# Fitting a minibinder to Piso0_002712

The starting design is a 65-residue, three-helix minibinder modelled against Piso0_002712, a protein from the yeast family Debaryomycetaceae.

Target: MILSPAEKDIDRQIREWQKKKDMIVKAVRYKKTNESERIDQLICKWRDVCQSASNYLLNSMQLKIMHSGGYRVWKEKNARKDVDRAQEQEQRIEELNDLVNSEEFGDLSTLEQSDIMDHLHDLSKDSLTDTEDNNEEEEFTMQMLYKILNIDYDIVYP

Starting binder: VEEEEEEEAAFALRIIEEADDDDDLDDILFILIGAAQMLRALKNGKSSAPRSYYRFFRRLRLRLS

The binder's first two helices lie along a largely nonpolar target helix, from R38 past W46 to L57. Its second helix also reaches target L149, I151 and I155. All structures and changes in binding here are computed, and none has been checked by measurement.

Edits are always to the binder, and each design is compared with the incumbent, the best so far.

## The paired helices and their connecting loop

What happens with A19S and L32Y, when A19 rests on target Y56 and L32 sits among target C50, A53, L57 and I151?

The pair is expected to reduce affinity. S19 still meets Y56, while Y32 adds target S54, Y146 and L149. Tyrosine may crowd this site despite its wider reach, though neither edit is tested alone.

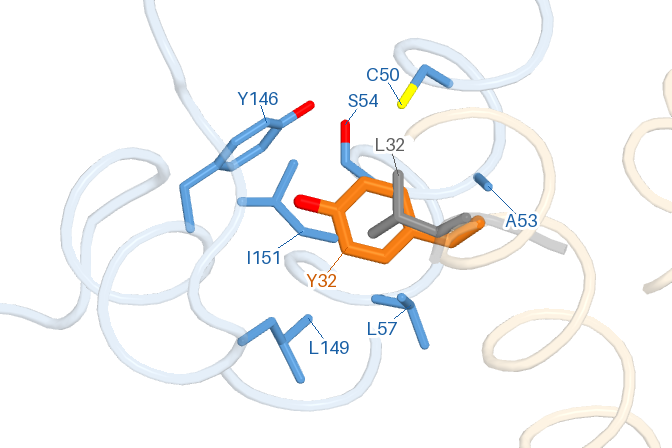
L32Y near target C50, A53, L57 and I151, with the old side chain gray, the new one orange and target residues blue. Each close-up shows one of several predicted models, with close polar atoms joined by dashes; the discussion ignores those that don't recur across predictions.

E5 forms a salt bridge with target R38 and touches target L42, while A19 lies against target Y56. How does E5S with A19N fare?

Computed binding is about unchanged. S5 gives up the bridge but hydrogen-bonds to target W46, and N19 hydrogen-bonds to Y56. The gains may simply offset the loss.

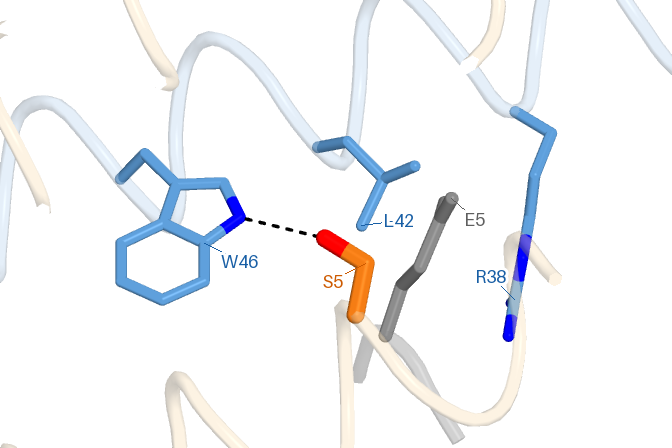
E5S beside target R38, L42 and W46.

What if E5, the partner of target R38, changes through E5V, while L13M replaces a leucine touching target V49?

This design is expected to enhance affinity and becomes the incumbent. V5 lies against target L42 and W46, M13 reaches target S52 as well as V49, and binder E6 takes over the bridge to R38. Broader nonpolar contact with the charge pairing preserved could explain the gain.

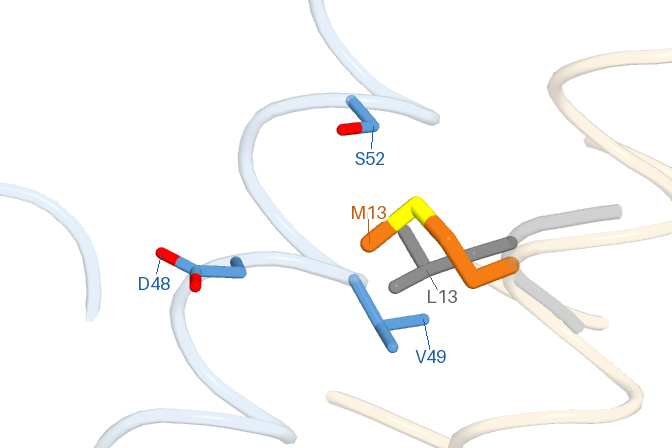
L13M beside target D48, V49 and S52.

A19 contacts target Y56, and A35 faces target W46 and V49. What follows from A19D and A35P?

Computed binding goes down sharply. Both new residues keep those neighbours, but binder E8 loses W46. Proline lacks the backbone hydrogen a helix needs, so distortion of the second helix is a plausible cause.

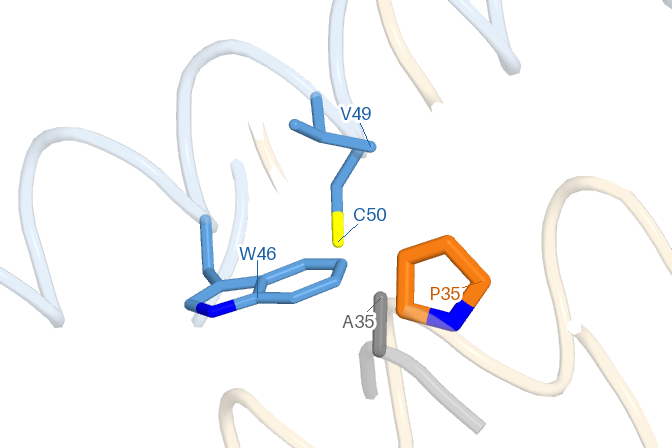
A35P with target W46, V49 and C50.

How does the binder respond to L32P and F56E, given that L32 occupies the site by target C50 and I151, and F56 touches target W46?

These edits are expected to hurt. P32 loses C50 and I151 while gaining target L149, and E56 only grazes target N150. Reduced nonpolar cover and a strained helix could both contribute.

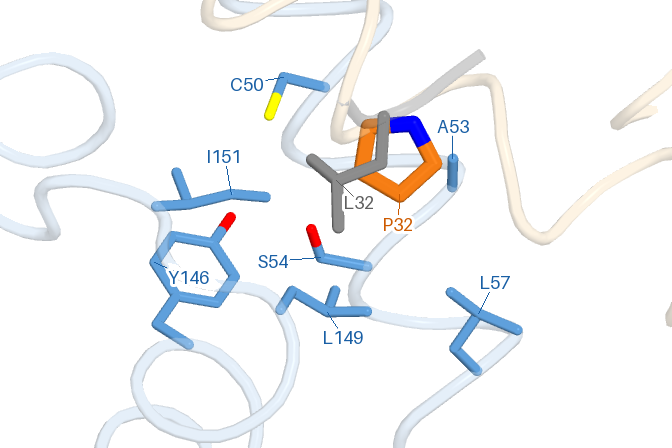
L32P among target C50, A53, L57, L149 and I151.

I16 meets target S52 and A53, and I28 meets target A53, Y56 and L57. What do I16V and I28F do?

Computed binding goes down. V16 keeps its partners, but F28 loses A53, suggesting that a flat ring fits here less well than isoleucine.

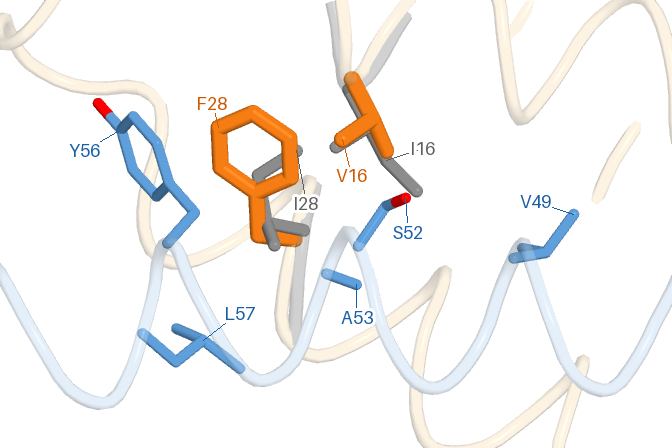
I28F and I16V near target S52, A53, Y56 and L57.

D21 makes a backbone hydrogen bond to target Y56, whereas K46 has no lasting target contact. What comes of D21G with K46D?

They are expected to help, and both carry forward in the new incumbent. G21 keeps the bond, and D46 stays clear of the target. The contacts do not explain the gain, although glycine may ease the loop's turn.

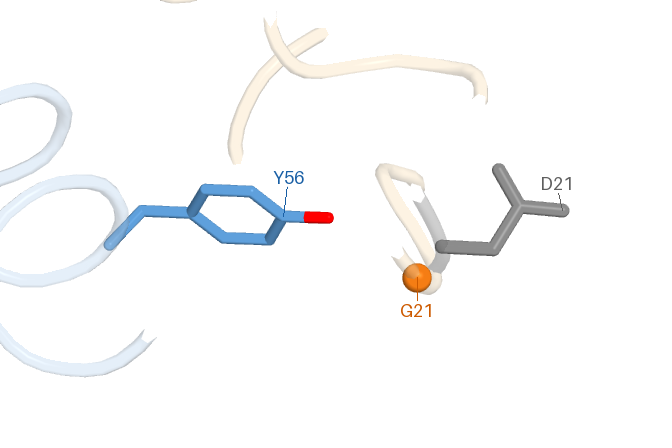
D21G beside target Y56.

## The face along the target helix

What about A9K and I28D, which replace an alanine against target W46 and an isoleucine against target A53, Y56 and L57?

The design is expected to reduce affinity greatly. No reliable bound arrangement emerges, so its contacts cannot be described. Both edits put charge into nonpolar sites, where shedding water is probably costly.

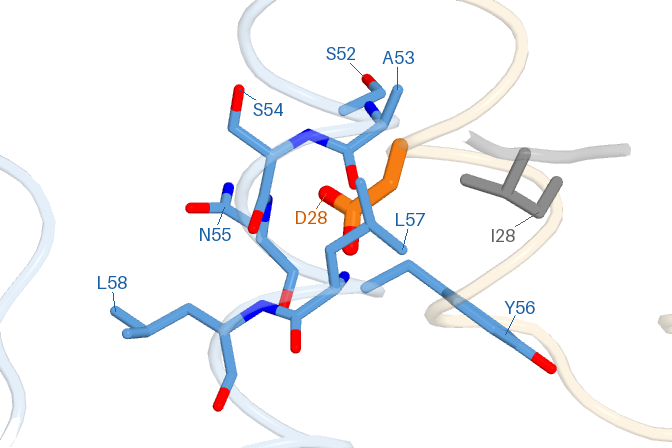
I28D, laid onto the earlier design's pose, near target A53, Y56 and L57.

L32 lies by target C50, A53, L57 and I151, and A35 by target W46 and V49. What is the effect of L32A with A35I?

A large fall in computed binding follows. A32 hardly reaches its neighbours, while I35 adds C50. The pair plausibly leaves a hollow at one site and crowds the other.

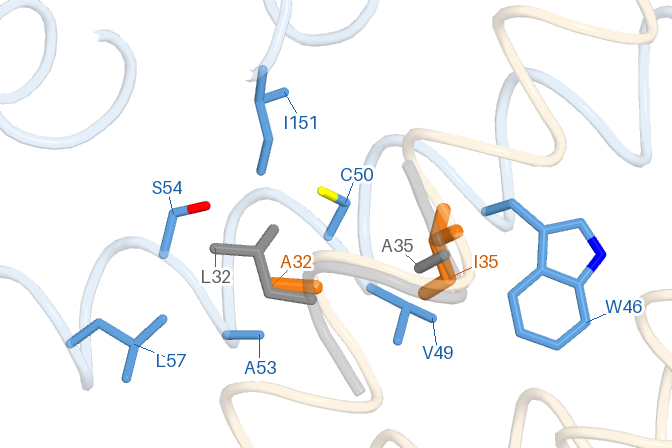
L32A and A35I near target W46, V49, C50 and L57.

A9 sits against target W46. What does A9G do alone?

It is expected to hurt. G9 only brushes target K45, W46 and V49, and the salt bridge from binder E6 to K45 disappears. Alanine's methyl group probably provides both a close fit and helix stability.

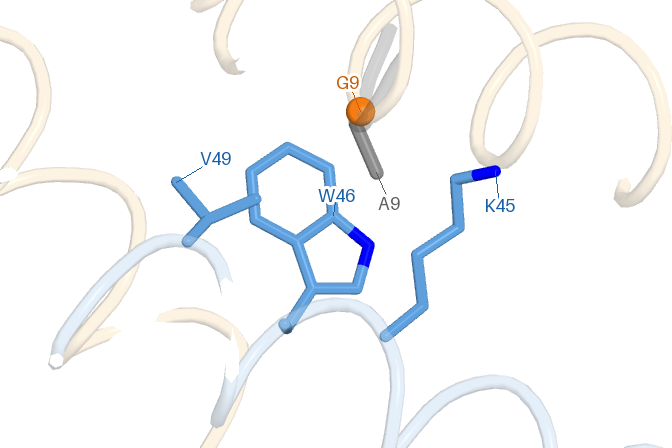
A9G beside target K45, W46 and V49.

How does M13H compare with the methionine that spans target V49 and S52?

Computed binding drops. H13 keeps V49 but trades S52 for target D48. A flexible, nonpolar chain seems to suit this surface better than a polar ring.

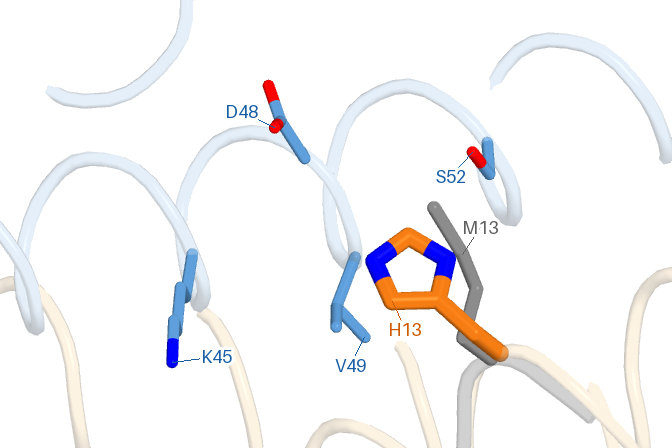
M13H near target D48, V49 and S52, with the old binder laid onto the new pose.

G21 bonds through its backbone to target Y56, and A35 touches target W46 and V49. Where do G21V and A35I lead?

Together they are expected to hurt badly. V21 loses the bond, I35 adds target C50, and binder M38 loses W46. Valine may restrict the loop while isoleucine wedges the helices apart.

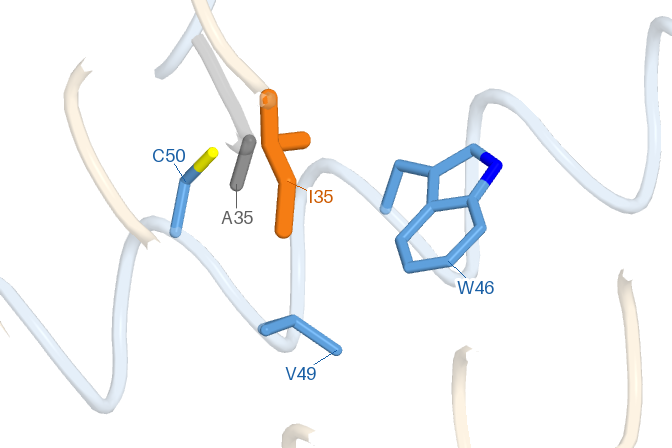
A35I against target W46, V49 and C50.

## The second and third helices

I28 touches target A53, Y56 and L57, while A36 touches target I151. What results from I28F and A36W?

Computed binding goes down steeply. W36 adds target I155 and a hydrogen bond to the backbone of target D152, but F28 and binder L32 both lose A53. The bulky rings may keep the helix from seating closely.

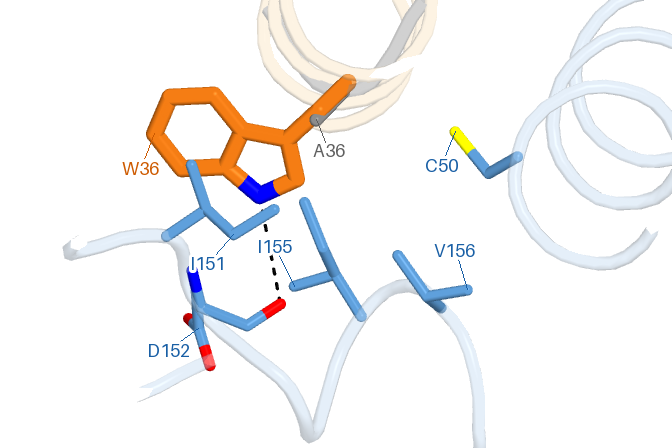
A36W near target I151, D152 and I155.

What if A9G, at the contact with target W46, is paired with I28L, at the contact with target A53, Y56 and L57?

The pair is expected to reduce affinity severely. G9 scarcely meets W46, and L28 loses A53. Since A9G alone costs less, I28L probably adds to the damage, suggesting that isoleucine's branching matters.

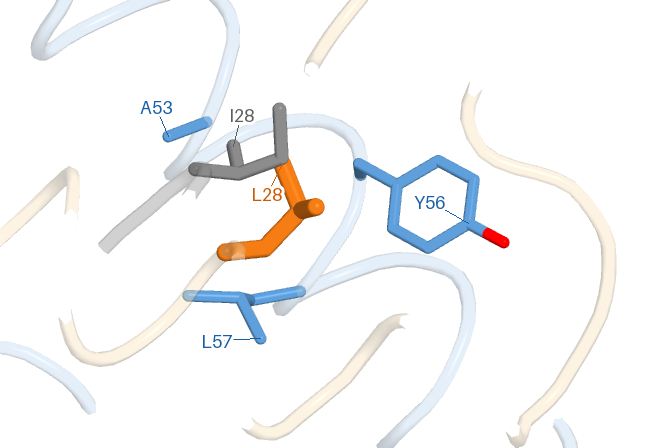
I28L beside target A53, Y56 and L57.

L32 contacts target C50, A53, L57 and I151, and A35 contacts target W46 and V49. How do L32I and A35V perform?

Computed binding falls a long way. The binder shifts, I32 loses C50 and I151, and V35 exchanges V49 for C50. Branching next to the backbone may fit poorly at one or both positions.

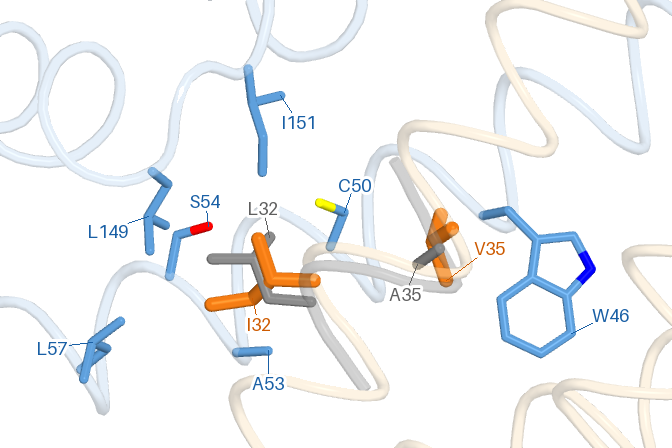
L32I and A35V near target W46, C50, A53 and L57.

P50, in the third helix, has no persistent target contact. What does P50M do?

It is expected to enhance affinity, making this the incumbent. M50 also stays off the target, but binder E2 gains target I39 and binder E6 gains target L42. Any benefit is presumably indirect, perhaps through a steadier third helix.

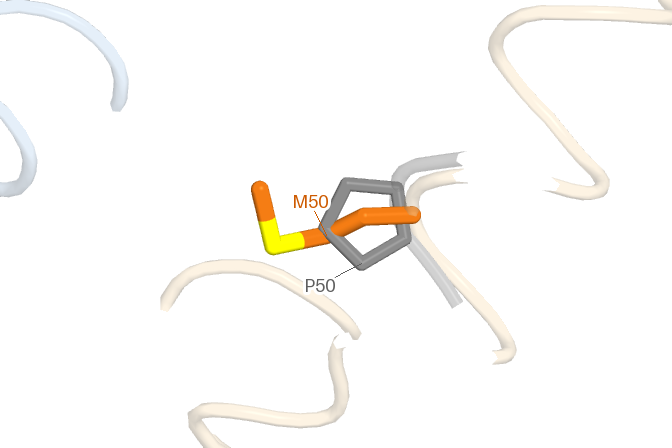
P50M, with the old binder laid onto the new pose and no target residue close enough to draw.

## What the target wants

The best design carries E5V, L13M, D21G, K46D and P50M. Its computed binding is far above that of the start, and its interface is predicted with confidence.

Final binder: VEEEVEEEAAFAMRIIEEADGDDDLDDILFILIGAAQMLRALKNGDSSAMRSYYRFFRRLRLRLS

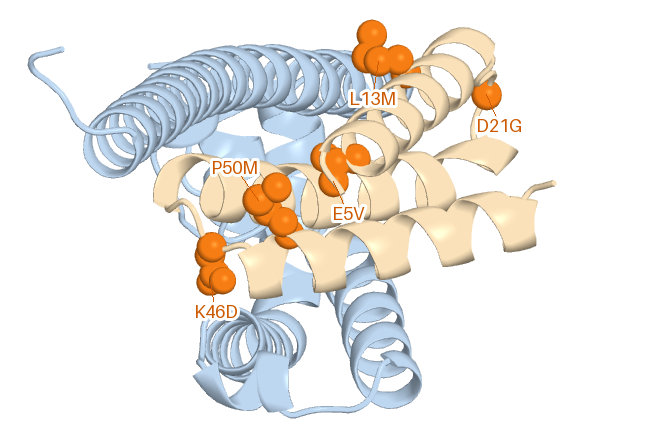
The final complex, with the target pale blue, the binder pale orange and changed side chains as orange spheres.

The predictions favor a close, nonpolar fit along the target helix. Binder V5 and M13 cover the stretch from target L42 to S52, with small alanines at binder positions 9 and 35 against target W46. Binder I28 suits target A53, Y56 and L57, and binder L32 suits target C50, L57 and I151. Binder L39, never edited, reaches target I43, I155 and V156.

At the edges, the favored design pairs binder E6 with target R38 and K45, and holds target Y56 through the loop backbone at D20 and G21. It also has methionine in place of proline at binder position 50.

The predictions argue against glycine at binder position 9 and histidine at 13. They also disfavor buried charge, proline in the second helix, extra bulk at 35 or 36, and reshaping 28 or 32, though these lessons rest on paired edits.